Edits to a minibinder against an FHA domain-containing protein from Chloroflexota

Target sequence: MAGETRKFDHDTNPELTADPAIKPIDLGMPRPWRIALRLMDFQMQMIFDLGGTIVIGRAHPESGFYPDVDLGGFKGNEMGVSREHLYFKLDGDRVTVIDNGSANGTHLNGVWMKPHEAYPIRHGDEITLGLMKLQVELLTNPFF

Starting binder sequence: MKIIEYKGEELIVKYKENEGLYFIKGTKADVWLAIENAKSEEEAIEIFKEYYKSFTTLRNRFLR

The two are predicted to dock like this:
């Protein structure tokens, strides 16, 4: 068998899952696979892989609830972050965000998000969960 | 890469020269903290400790 016969497999590439990255990898590929959330009030970023659905919110240890990204350590409760506040979803080549009926709402670039509706997200977008301000960085998938 | 212990958990500490930042997470966590305001590894670790519960807590997706 000659030529290129291998298939890309996002779930099994160890070079992409081993190290964090906070800036887009400019390889000309369209599909993001890693998200950096810049916590604008804290001079810090939280970085995670996006392979499906990621829950953003605030842990509630008393009930045993833990989101995938826990803002509780960053005064999430005081800033009005709900336990299950926002979902990040990878829908084909696009990243969307969905407010899960949060108590204090979510704003995308200053515009209130209707609960349970999917909104496309772009690199550099600002998402506010209650009073918690996050800037989104989409890191490109080097496989495409 | 350096591994340290804090409150019974192992933390992975990395410095990424191409980003100029310190990256820290608990070995059982899925989320890295990138620390923009640290001037040394020691300072980055101290800053991380203020927020460690957000990065070392195991998540239970079975409960949704």
């Amino acid at each position: 068998m000659a030529g290129e016969t291998r298939k890309f497999d996002h779930d099994t590439n160890p070079e992409l899952t081993a190290d964090p990255a906070i800036k887009p990898i400019d390889l000309g590929m369209p599909r993001p696979w890693r998200i950096a959330l810049r916590l604008m009030d804290f001079q810090m970023q939280m970085i995670f892989d996006l392979g499906g659905t990621i829950v953003i919110g605030r842990a509630h240890p008393e009930s045993g609830f833990y989101p995938d990204v826990d803002l509780g350590g960053f005064k999430g409760n005081e800033m009005g972050v709900s336990r299950e506040h926002l979902y990040f979803k990878l829908d084909g080549d696009r990243v969307t965000v969905i407010d899960n009926g949060s108590a204090n709402g979510t704003h995308l670039n200053g515009v209130w998000m209707k609960p349970h509706e999917a909104y496309p997200i772009r690199h550099g977008d600002e998402i506010t969960l209650g009073l918690m301000k996050l800037q989104v960085e989409l890191l490109t998938n080097p496989f495409f | 890469m350096k591994i340290i212990e804090y409150k019974g958990e192992e933390l992975i500490v990395k410095y990424k020269e191409n980003e100029g930042l310190y990256f820290i997470k608990g070995t059982k966590a899925d989320v890295w903290l990138a620390i923009e305001n640290a001037k040394s590894e020691e300072e980055a670790i101290e800053i991380f400790k203020e927020y460690y519960k957000s990065f070392t807590t195991l998540r239970n997706r079975f409960l949704r």

All structures and effects described here were computed, and none was measured.

Variant 1. The binder received F23M and Y51L. Its strand residue Phe23 had packed against target Pro20, Ile22 and Ile47, and its helix residue Tyr51 against target Phe42, Met44, Gly73 and Phe74. The predicted complex was about equally stable, leaving the starting design as the running best. In a shifted pose, Met23 only grazed target Ile47, while Leu51 kept target Met44 and Phe74. Neither aromatic ring appeared essential.

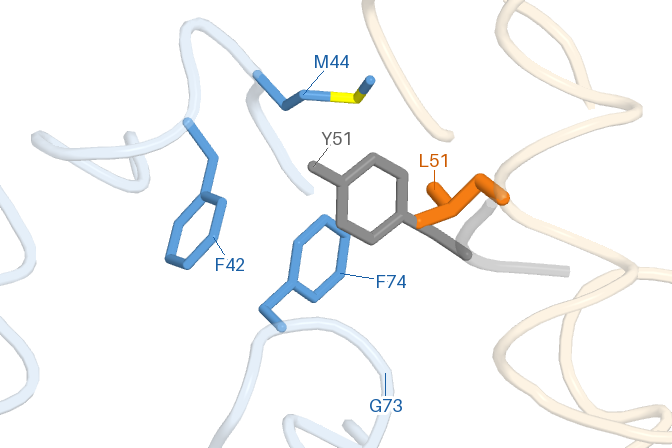
Y51L with target Phe42, Met44, Gly73 and Phe74 (old side chain gray, new orange, target blue). Here and below, any dashes link polar atoms that lie close in one sampled model; a bond that most other predictions lack is treated as absent in the text.

Variant 2. E36F and N37V altered a binder loop. Glu36 had formed a salt bridge with target Arg38 and hydrogen bonds with target Gln45 and the Gln43 backbone; Asn37 had rested on that Gln43. Predicted affinity turned out far lower. No reliable pose emerged, possibly because nonpolar side chains could not satisfy this polar patch.

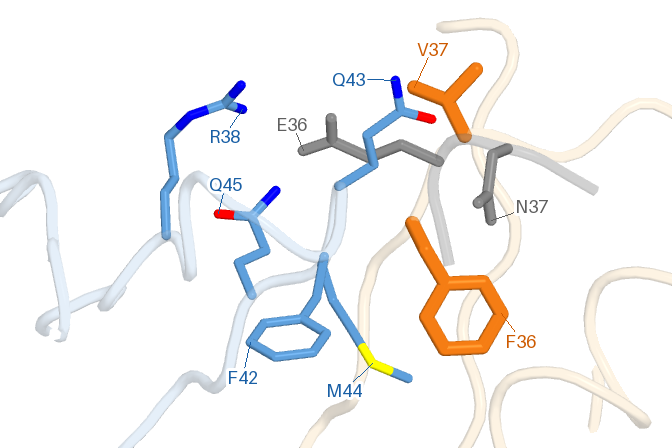
E36F and N37V with target Arg38, Gln43 and Gln45.

Variant 3. L58A and R64Q changed the binder's tail, where Leu58 had brushed target Tyr66, and Arg64 target Phe65 and Glu84. The modelled interaction was reinforced, and this became the running best. Neither new residue held a steady contact, and binder Arg61 lost its salt bridge with target Asp68, so the contacts did not explain the gain.

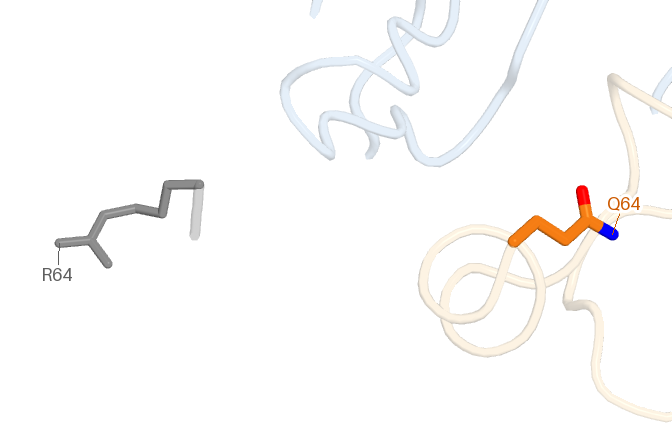
R64Q, with the old binder overlaid on the new pose and no target residue near enough to draw.

Variant 4. E36G removed the binder's acidic partner for target Arg38, and Y51A the ring lying on target Met44, Gly73 and Phe74. The pair greatly weakened predicted affinity. The binder could not be placed with confidence, plausibly because a polar anchor and a hydrophobic contact were stripped together.

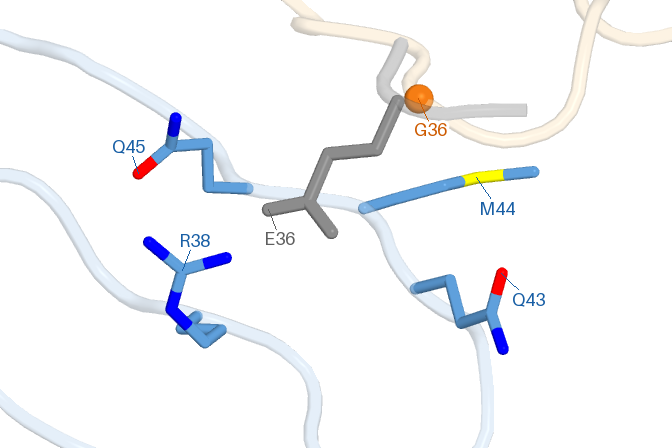
E36G with target Arg38, Gln43 and Gln45.

Variant 5. I35L and I47F replaced binder strand residue Ile35 and helix residue Ile47, which had lightly touched target Gln43 and Met44, respectively. With both edits, the complex was expected to be much less stable. No dependable pose was found. Such marginal contacts offered little explanation, although the binder's own packing may have been disturbed.

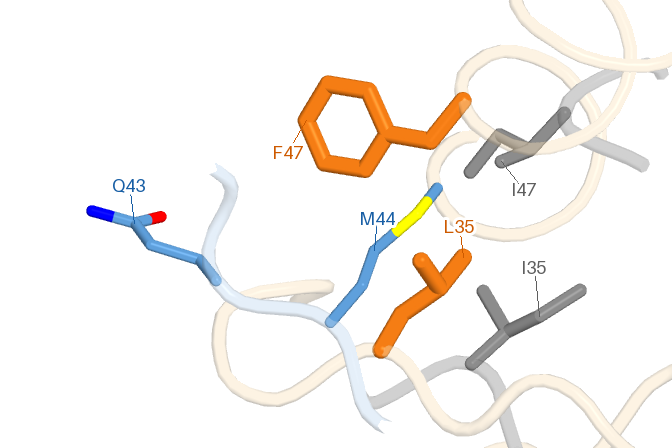
I35L and I47F with target Gln43 and Met44.

Variant 6. T57N and N60K changed two tail residues that lacked steady target contacts in the running best. Following these edits, the computed complex was more stable, and both were carried forward. The pose shifted, with Asn57 against target Tyr66 and Lys60 against target Asp68. A positive charge may have suited this acidic loop, but neither edit was tested alone.

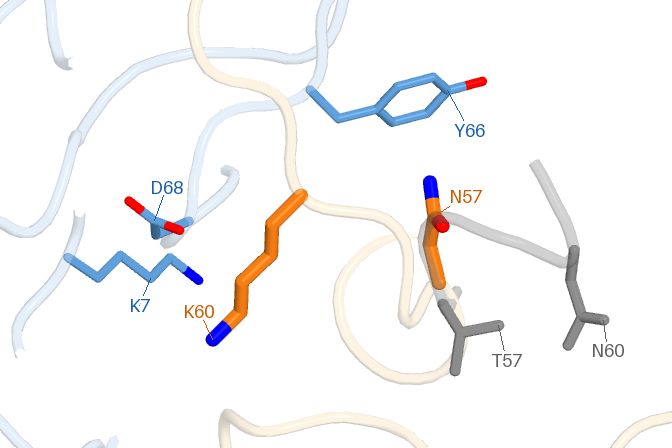
T57N and N60K with target Tyr66 and Asp68, the old binder overlaid on the new pose.

Variant 7. K16M replaced a binder strand lysine salt-bridged to target Asp19, and R61Y a tail arginine that skimmed target Phe65 and Tyr66. Predicted affinity turned out much lower. The pose became uncertain. Removing two positive charges may have reduced attraction to the target's acidic loops.

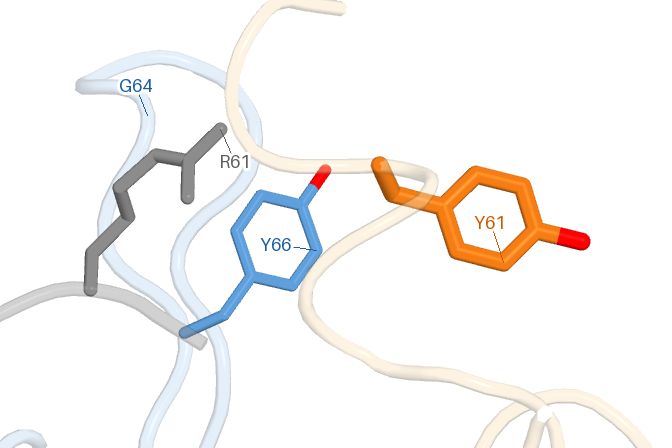
R61Y with target Gly64 and Tyr66, the variant overlaid on the earlier pose.

Variant 8. E36K and N37H replaced the binder glutamate paired with target Arg38 and the asparagine hydrogen-bonded to target Gln43. The modelled interaction was severely undermined. The binder shifted, His37 found no steady partner, and Lys36 lay close to target Arg38, where repulsion had probably replaced attraction.

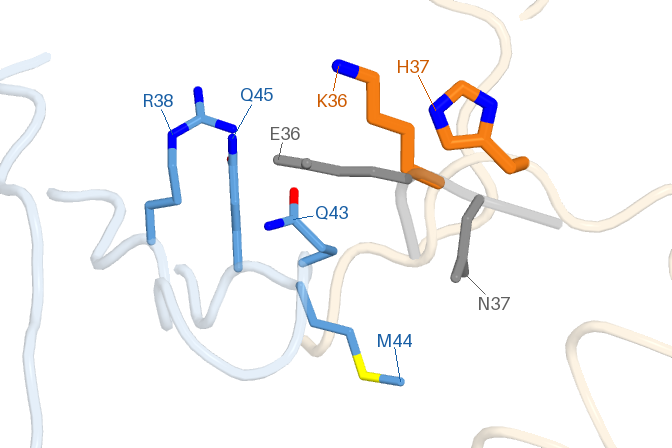
E36K and N37H with target Arg38, Gln43 and Gln45.

Variant 9. L33Y and F62Y introduced two tyrosines. Binder strand residue Leu33 had packed against target Met44 and Phe74, whereas Phe62 had no lasting contact. The pair sharply weakened predicted affinity. Tyr62 stayed free and Tyr33 additionally reached target Met46, but the pose moved and binder Ser54 lost its hydrogen bonds to target Asp70. The bulkier, more polar residue at 33 may have fitted this hydrophobic patch poorly.

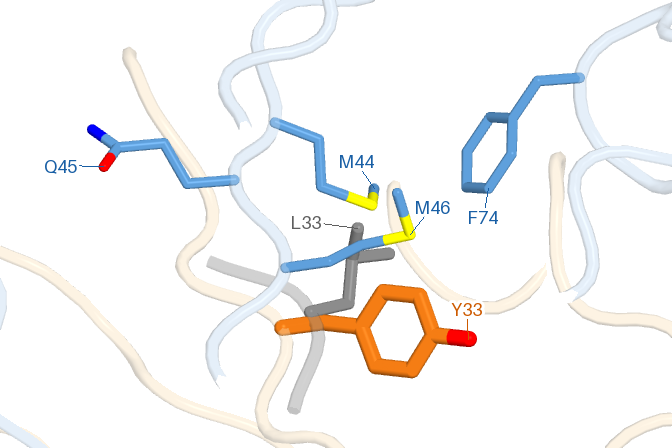
L33Y with target Met44, Met46 and Phe74.

Variant 10. E19W changed a binder loop residue with no steady contact, and S54R the helix serine hydrogen-bonded to target Asp70. With both, the complex was expected to be far less stable. In an altered pose, Trp19 reached target Leu16 and Leu139, while Arg54 merely brushed target Gly73. Despite its complementary charge, arginine did not pair with target Asp70, perhaps being too long for the serine's place.

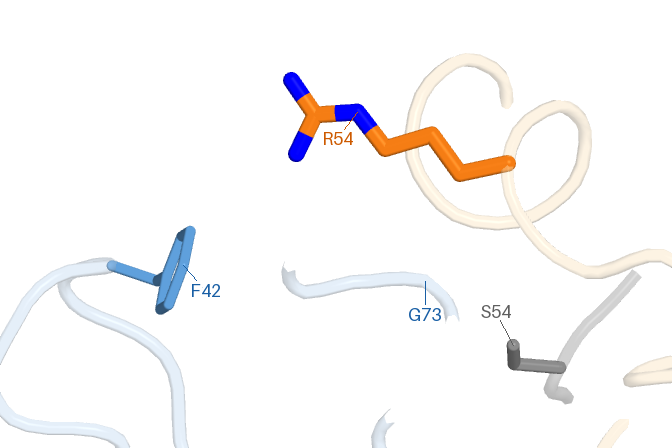
S54R with target Phe42 and Gly73, the old binder overlaid on the new pose.

Variant 11. Y22W and F62K changed a strand and a tail residue of the binder, neither steadily touching the target. The predicted complex was about equally stable, and the edits were not kept. The pose shifted, but both positions stayed clear of the target, which probably explained their tolerance.

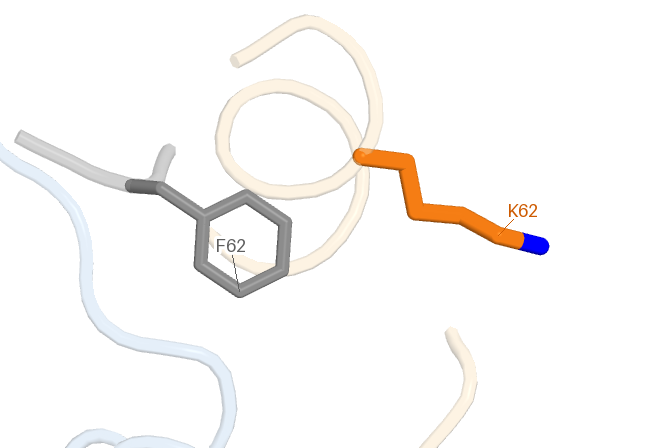
F62K, with the old binder overlaid on the new pose and no target residue within drawing range.

Variant 12. E19I and Q64M placed hydrophobic side chains at two binder loop positions without steady contacts. Computed affinity was essentially unchanged, and the running best stood. Despite a shifted pose, neither engaged the target, so the added hydrophobicity presumably had nothing to bury against.

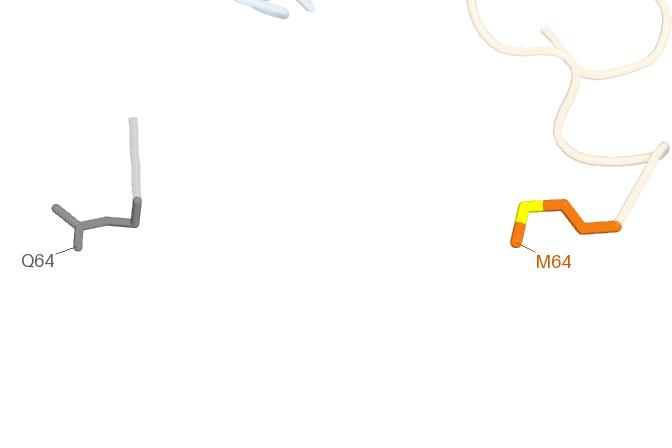
Q64M, with the old binder overlaid on the new pose and no target residue close enough to show.

Variant 13. D30G removed a binder loop side chain that grazed target Ile47 and Phe48, while E36Q neutralized the partner of target Arg38. The modelled interaction was undermined. The pose moved; Gly30 kept the faint contacts, but Gln36 only skimmed target Arg38, Gln43 and Gln45. Since glutamine nearly matches glutamate in shape, the missing charge was the likelier cause.

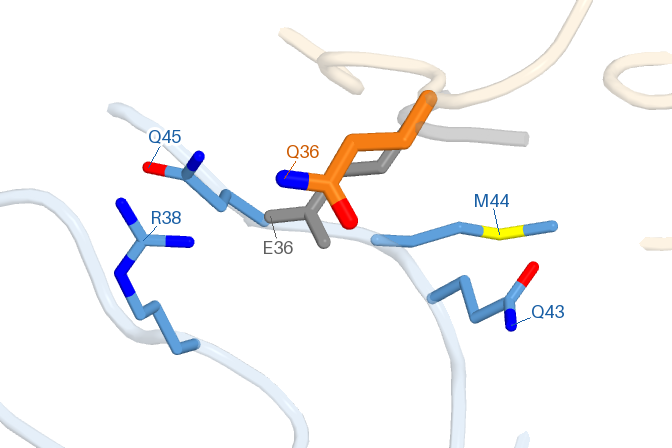
E36Q with target Arg38, Gln43 and Gln45.

Variant 14. R59K and R61M replaced two tail arginines: Arg59 had packed on target Tyr66, and Arg61 had lightly touched target Phe65 and Tyr66. The pair weakened predicted affinity. Lys59 lost its hold, while Met61 settled against target Met46, Val69 and Asp70 in a shifted pose. That packing apparently did not offset the loss of arginine's flat group on the tyrosine ring and of binder Ser54's bonds to target Asp70.

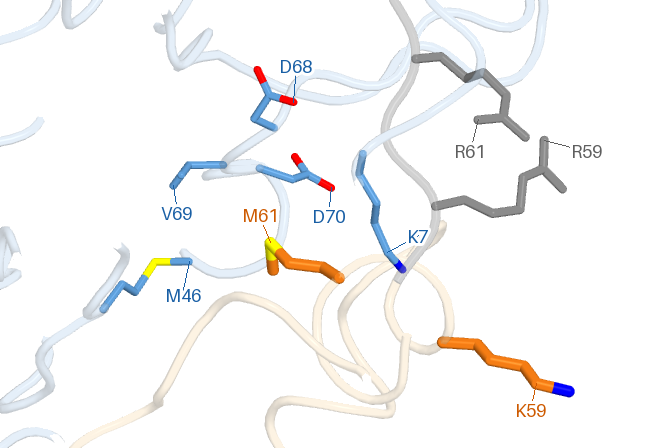
R59K and R61M with target Met46, Asp68, Val69 and Asp70, the old binder overlaid on the new pose.

Variant 15. L33M replaced the binder leucine lying on target Met44 and Phe74, and L63K a tail residue with no steady contact. With these edits, the complex was expected to be less stable. The pose changed, Lys63 stayed unengaged, and Met33 kept target Met44 but lost Phe74. Branched leucine seemingly filled this site better than flexible methionine.

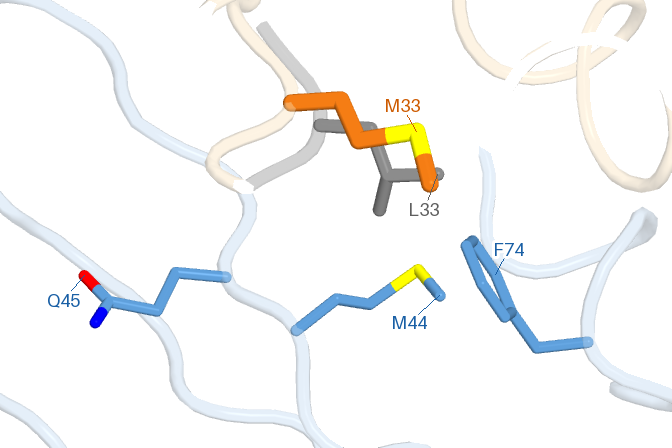
L33M with target Met44 and Phe74.

Variant 16. A29V enlarged a binder loop residue without steady contacts, and Y51V shortened the helix residue covering target Met44, Gly73 and Phe74. The predicted complex was more stable, and this became the running best. Val29 brushed target Asp68, and Val51 kept target Gly73 and Phe74. As the pose shifted, binder Ile47 packed on target Met44 and binder Lys53 on target Gly72 and Gly73. The smaller residue may have let the helix seat better, though its contribution was not isolated.

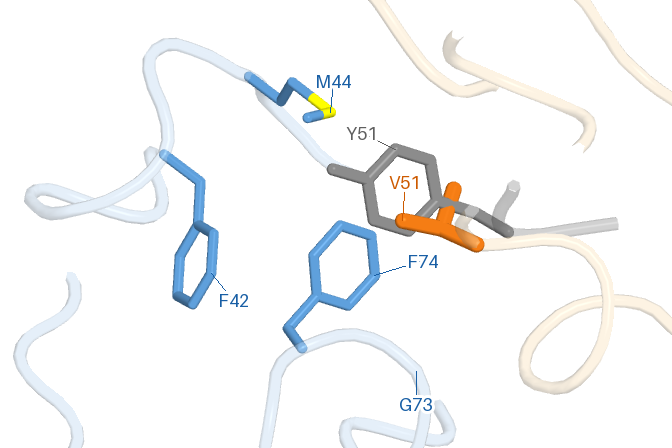
Y51V with target Phe42, Met44, Gly73 and Phe74.

The best design overall combined A29V, Y51V, T57N, L58A, N60K and R64Q. It had a confidently modelled interface and far better predicted binding than the start.

Final binder sequence: MKIIEYKGEELIVKYKENEGLYFIKGTKVDVWLAIENAKSEEEAIEIFKEVYKSFTNARKRFLQ

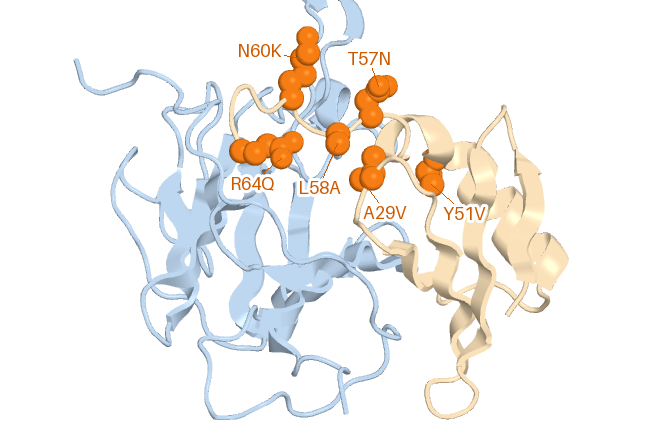
The final complex, with the target pale blue, the binder pale orange and side chains differing from the start as orange spheres.

For this target, the predictions favored a binder that paired backbone to backbone, through Trp32, Ala34 and Glu36, with target strand residues Ile47, Gln45 and Gln43. Position 36 called for an acid facing target Arg38: every variant replacing it fared worse, although each carried another edit. Target Met44, Met46 and Phe74 favored hydrophobic cover from binder Val31, Leu33, Ile47, Phe55 and position 51, where valine sufficed.

Around this core, the predictions favored small, polar Ser54 bonding to the target backbone at Asp70 and Gly73, Arg59 against target Tyr66 and Asp68, and a lysine near target Asp19. They argued against a neutral or positive residue at binder position 36, tyrosine or methionine at 33, a long side chain at 54, and removing the tail's arginines at 59 and 61.